User: An exposed protein surface mixes nonpolar side chains with charged ones, and a binder has to make up for the water it displaces from them. How does that play out for a 90-residue minibinder against archaeal small ribosomal subunit protein uS17?

Target: MAIGLNVPEPEETCSDENCPFHGTLSVRGQTLEGEVASTDMEKTVIVEREYDVPVPKYDRYMKRRSRVPAHAPDCLELEVGDTVRIAETRPLSKTKSHVVVEQFETTRSFGAGETEQQAEQGGEE

Starting binder: SDYWRSPAMRRKMLIVLKMYLIDLLTEIEEGEYSVRESEMFADMQEDVGLRELARYTREIARLLRRGSKDDLDRAEDLVEEAKEIIDRML

The predicted pose of the binder on its target:
Amino acid sequence: MAIGLNVPEPEETCSDENCPFHGTLSVRGQTLEGEVASTDMEKTVIVEREYDVPVPKYDRYMKRRSRVPAHAPDCLELEVGDTVRIAETRPLSKTKSHVVVEQFETTRSFGAGETEQQAEQGGEE
Amino acid sequence: SDYWRSPAMRRKMLIVLKMYLIDLLTEIEEGEYSVRESEMFADMQEDVGLRELARYTREIARLLRRGSKDDLDRAEDLVEEAKEIIDRML
């Protein structure tokens, strides 16, 4: 595991200093999964995710949606709709402290992302 | 009530709070934060017995309500401190 995480290495090599695989950026072990919602910014993607918030007073959960800016390593070709895994890093800017460490196939590809969502939830128990 | 104070539920709340705090930094910088939401998180933390974190979150909410530049800078500092506390508890 080249970066201390159980993720595949990208096929391409890059010279991005903030690439966790080919540069000097260290990542922490906590990861989040989400969908790329925007690629409009240079070297940055916006990753959206939905999660359940427990509401103890009402004995139920509610949904919350979040948007996390993450560094997009040059070796990954990320598109809107891709399911990705991001890892926490040192602050790269005031609001960017994550980097994409794994890209799954888009919803336009072959549906590999659904299986990984199930595995992610199962692994947290 | 003991169900919501189980170790498993507290861990889930810690994870959820960290996710909220990550988002909150962006929301503060973009001027899109909700004081009401911060207060809701503080209440939920107290309900599950996370009193230290609830105090942080409630102070964050108070600073967001006041909303001066210095208040928002302080709120961001507290967000970072709370994230560190959560990391030690996870």

Reply: All structures and outcomes here are computed, and none is measured. Each round edits the working design, the best binder so far. Residues belong to the binder unless assigned to the target.

User: Is predicted binding worse or better with E37->R/D47->E?

Reply: Worse. E37 forms a salt bridge with target R64 and D47 rests on target P56, but the variant cannot be placed reliably. Repulsion between the arginines is a plausible cause.

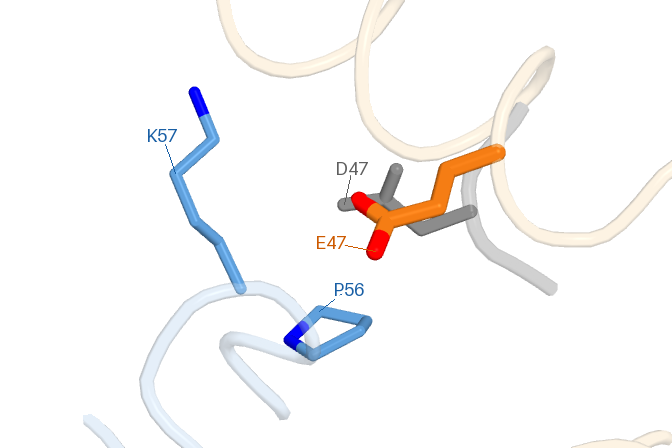
D47->E beside target P56 and K57, with the old side chain gray, the new one orange and target residues blue. Only one of the repeated predictions is pictured each time, with dashes for its possible hydrogen bonds; only those that persist from model to model count as bonds in the text.

User: Can D47->E/E80->M be regarded as beneficial?

Reply: Yes, it is predicted to help, and it becomes the working design. The longer E47 trades contact with target P56 for a hydrogen bond to the backbone of target K57, while M80 only grazes target P91. This points to E37->R as the earlier problem.

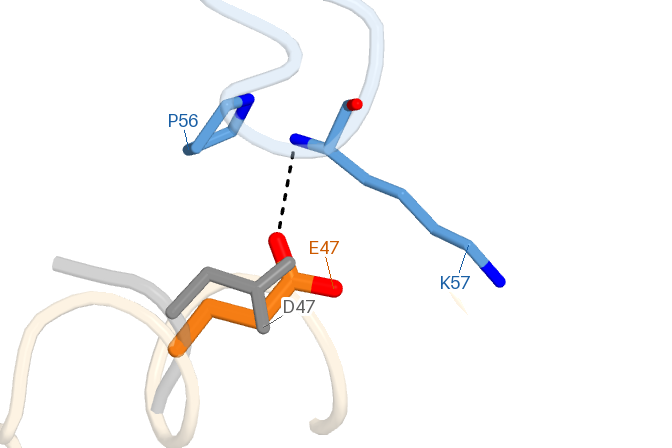
D47->E beside target P56 and K57.

User: Is binding diminished with Y3->H/K12->E/E29->D/E47->D?

Reply: No, predicted binding is enhanced, and all four carry forward. H3, in a loop, hydrogen-bonds to target D59. In helix 1, E12 keeps the hydrogen bond to target Y61 and adds packing against target P54 and Y61. D29 loses a salt bridge to target K94, and D47 returns to target P56. No single edit can be credited.

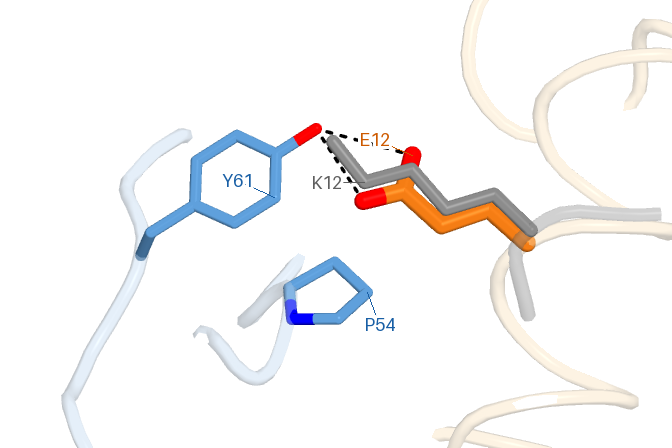
K12->E beside target P54 and Y61.

User: Is binding increased, decreased or unchanged by H3->N/V16->N?

Reply: Greatly decreased, in the prediction. V16 covers target Y51, V53 and P54; N16 keeps only the first, though it hydrogen-bonds to the backbone of target D52. N3 loses the bond to target D59. A polar amide probably suits the nonpolar patch less well than valine.

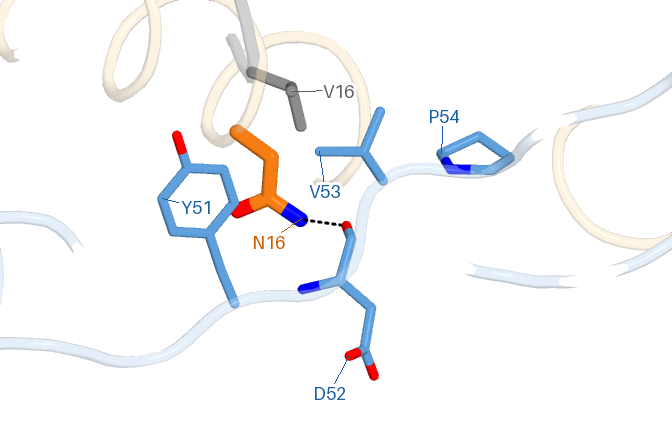
V16->N beside target Y51, D52, V53 and P54.

User: What is the net effect of H3->E/E12->R?

Reply: A net loss in modelled binding. The hydrogen bonds to target D59 and Y61 both go, although R12 preserves the packing. E3 may also be repelled by the target's acidic D59.

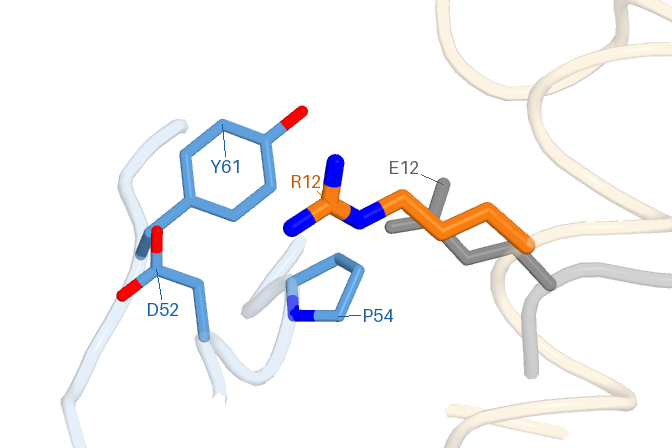
E12->R beside target D52, P54 and Y61.

User: Which way does L25->A/D29->T/E32->W/L90->D shift affinity?

Reply: Downward, by prediction. A25 and T29 behave much as before near target T95, W32 gains packing on target R67, and D90 loses a faint contact with target Q30. These local changes explain little, but elsewhere W4 leaves target P54 and D59, and M44 leaves target V53.

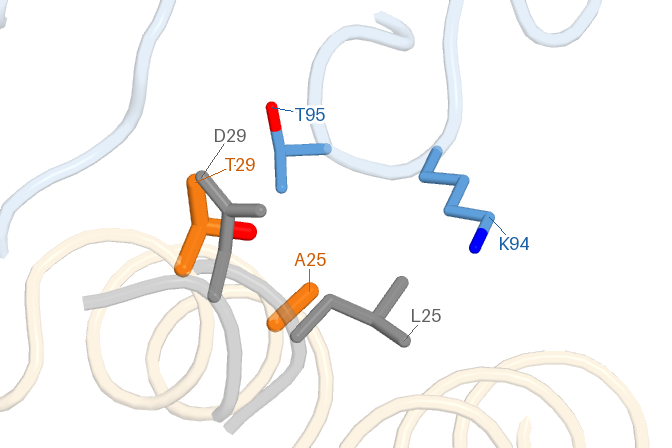
D29->T and L25->A beside target K94 and T95.

User: Is binding worse or better with F41->K/D47->N/E76->R/K83->Y?

Reply: Predicted to be far worse, with no dependable bound arrangement. In the working design, F41 on helix 2 lies against target V53 and R64, and E76 on helix 4 pairs with target K94. Both replacements bring positive charge toward positive target residues, a likely penalty, though neither is isolated.

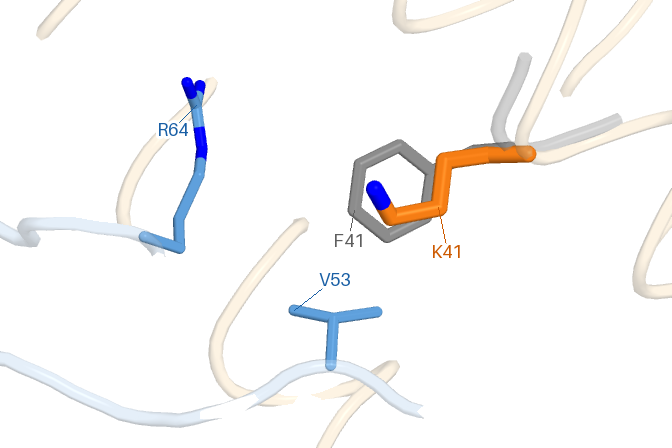
F41->K beside target V53 and R64.

User: Can E12->Y/K18->V be considered beneficial?

Reply: No, it is computed to be detrimental. Y12 shifts from target Y61 to target D52, and V18 cannot keep lysine's salt bridge with target E88. K83 picks up that partner, but M13 and V16 lose packing on the target's prolines, which may contribute to the loss.

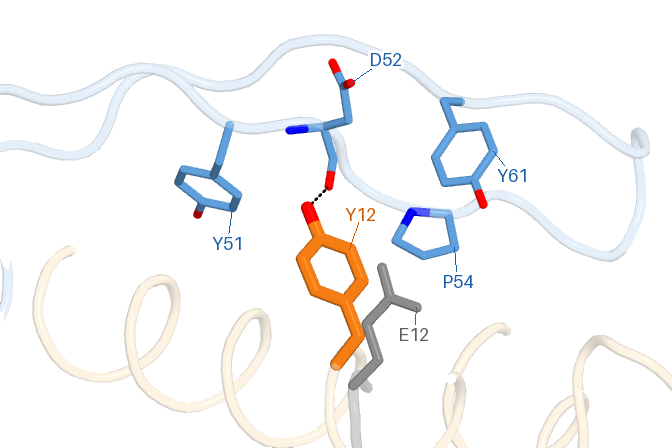
E12->Y beside target Y51, D52, P54 and Y61.

User: Does M19->Y/M40->S diminish binding?

Reply: Yes, predicted binding falls sharply. Y19 leaves target Y51 for target L32, V68 and H98, while the small S40 no longer reaches target M62. D23 also loses its hydrogen bonds to target Y51 and S66. The new contacts apparently cannot repay those given up.

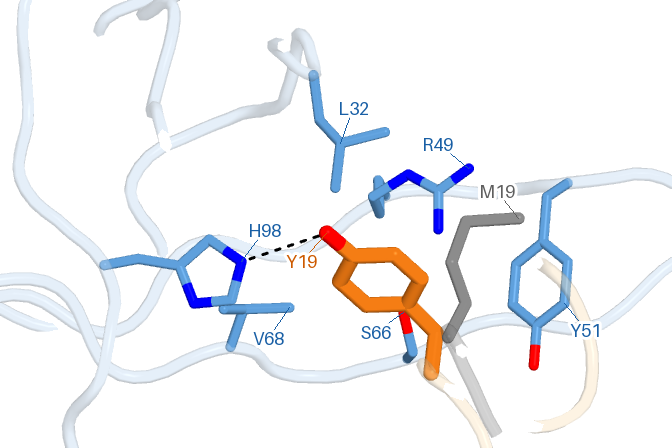
M19->Y beside target L32, Y51, V68 and H98.

User: How would you classify the effect of E27->R/F41->L/D47->H/D87->P?

Reply: Modelled binding is greatly decreased, and the variant's placement is too uncertain to give contacts. E27->R reverses a charge paired with target R64, F41->L removes a ring from target V53, and proline may disturb helix 4. Their shares, and that of D47->H, are unknown.

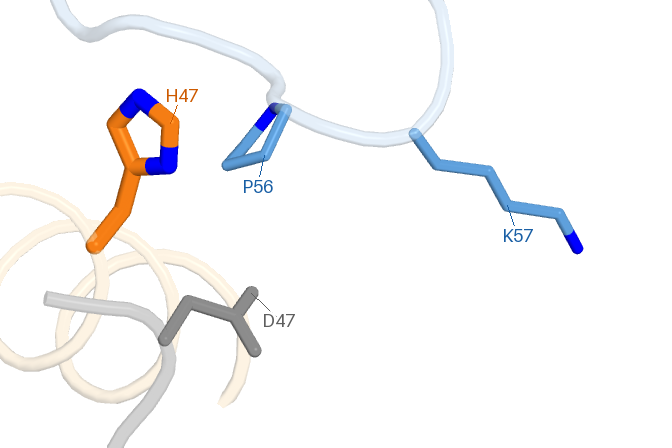
D47->H beside target P56 and K57.

User: What is the net result of W4->N/M13->V/D23->Q/M40->Y?

Reply: A large predicted loss. D23 has a salt bridge with target R64 and hydrogen bonds to target Y51 and S66; neutral Q23 replaces these with a hydrogen bond to the arginine. The smaller N4 and V13 cover less of target P54 and P56, while Y40 still meets target M62. Lost charge and lost packing could both matter.

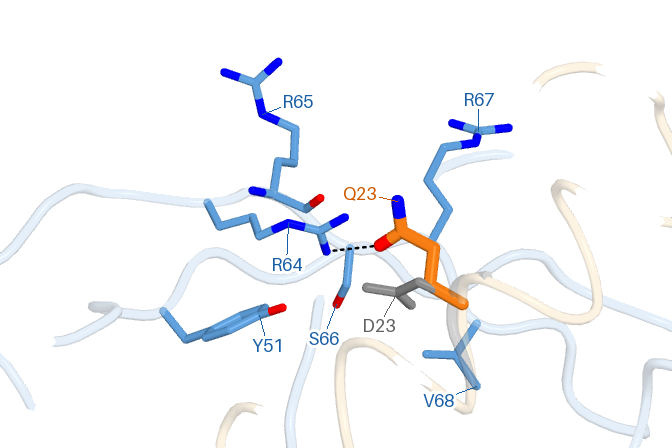
D23->Q beside target Y51, R64 and S66.

User: In which direction does E12->K/V16->I move affinity?

Reply: It is expected to drop. I16 keeps valine's partners, but K12 loses hold of target P54 and Y61, and M13 slips off target P56. The contacts point toward position 12, without excluding an effect of isoleucine's bulk.

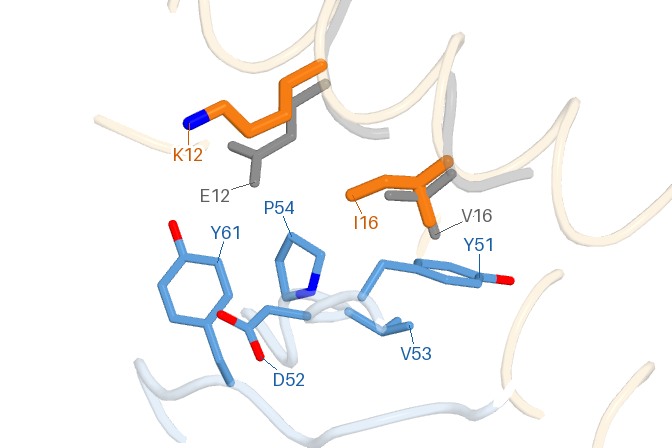
V16->I and E12->K beside target Y51, V53, P54 and Y61.

User: Is binding better or worse with M13->H/D47->Q?

Reply: Worse, as modelled. Both positions keep their proline contacts, and Q47 adds a hydrogen bond to the backbone of target K57. The cost may be indirect, since V16 loses target P54 and D23 loses its bond to target Y51.

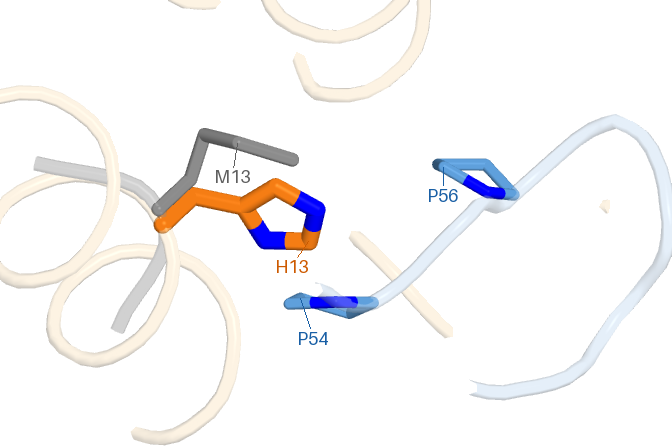
M13->H beside target P54 and P56.

User: Does V16->F/E30->R benefit engagement of the target?

Reply: No, it is predicted to be highly detrimental. E30's salt bridge with target R67 becomes a meeting of like charges. F16 keeps valine's partners and adds target D52, but its bulk may displace other residues, as E12 leaves target Y61 and M44 leaves target V53.

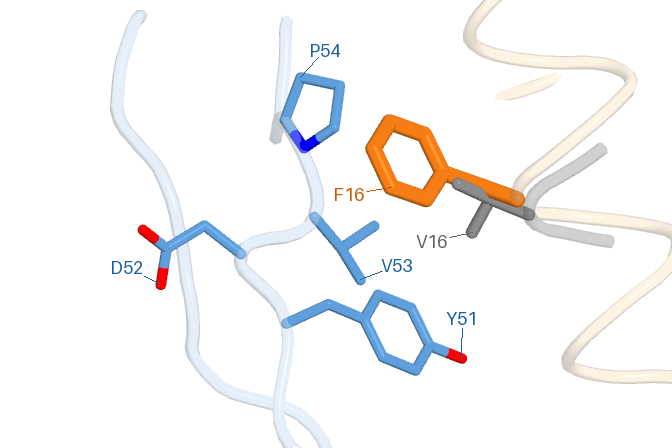
V16->F beside target Y51, D52, V53 and P54.

User: Is binding diminished in the E27->N/D29->Y variant?

Reply: Yes, computed binding is diminished. E27's salt bridge with target R64 and D29's contact with target T95 vanish, and neither replacement finds a stable partner. Removing two acids probably weakens attraction to this basic region.

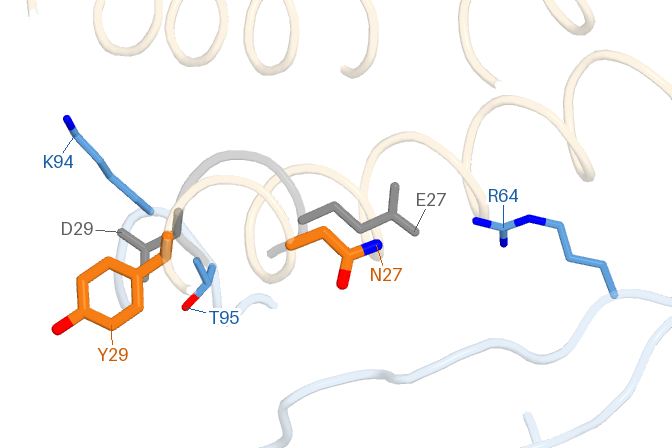
D29->Y and E27->N beside target R64, K94 and T95.

User: Does W4->F/M13->F/M40->Y/F41->W leave binding increased, decreased or unchanged?

Reply: Strongly decreased, by prediction. F13 and Y40 keep the old partners, but F4 merely brushes target P56, where tryptophan spans target P54, P56 and D59. W41 loses target R64, and M44 and D47 lose packing too. Shape seems to count for more than aromatic character.

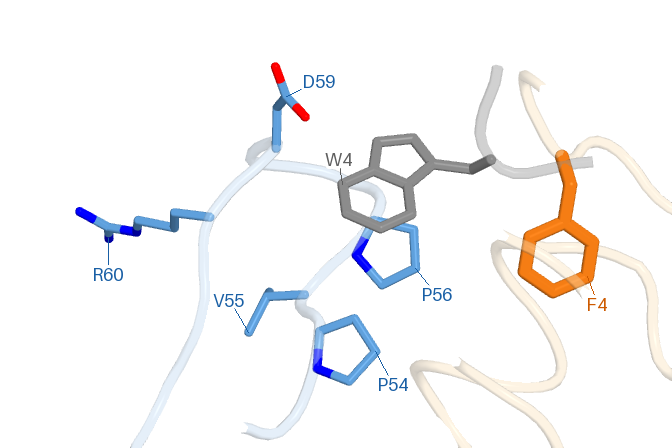
W4->F beside target P54, P56 and D59.

User: What is the net effect of L17->Y/D47->Y?

Reply: A net gain in predicted binding, and both edits are kept. Y47 lies against target P56 and K57, where aspartate packs against only the proline. The ring plausibly offers a broader surface, although M13 loses target P56 and F41 loses target R64. Position 17 has no lasting target contact before or after, but could contribute indirectly.

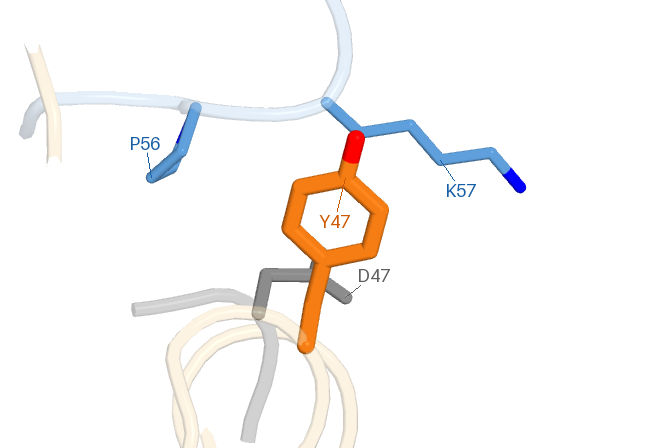
D47->Y beside target P56 and K57.

User: Which design is best overall?

Reply: The one carrying Y3->H/K12->E/L17->Y/E29->D/D47->Y/E80->M relative to the start. It is predicted to bind far better than the starting binder, with a confidently modelled interface.

Final binder: SDHWRSPAMRREMLIVYKMYLIDLLTEIDEGEYSVRESEMFADMQEYVGLRELARYTREIARLLRRGSKDDLDRAEDLVMEAKEIIDRML

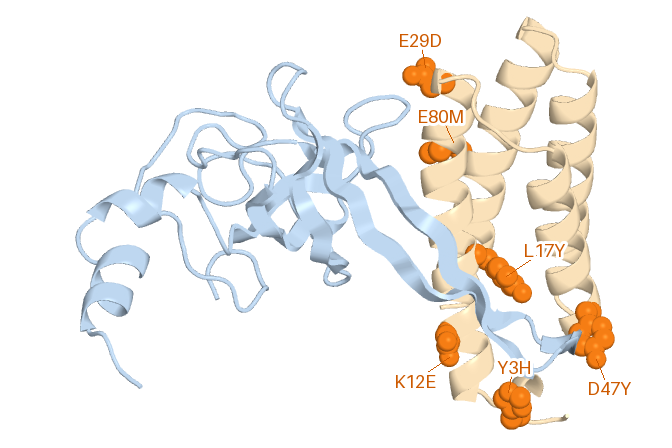
The final complex, with the target pale blue, the binder pale orange and side chains that differ from the start as orange spheres.

User: What does this target want from a binder?

Reply: Because the edits come in groups, preferences at single positions are inferences. The predictions favor fitted nonpolar cover over the target's Y51 to P56 stretch: tryptophan at 4, compact valine at 16, methionines at 13, 19 and 44, phenylalanine at 41 and tyrosine at 47. M40 extends that cover to target M62.

Around it, they favor acids facing the target's bases: D23, E27 and E37 at target R64, and D29 and E76 at target K94. D23 also hydrogen-bonds to target Y51 and S66, E12 to target Y61, and K18 pairs with target E88.

They disfavor neutralizing or reversing those acids, placing a polar or bulky residue at 16, shrinking the packing side chains, and adding rings that win local contacts while unsettling the core of the interface.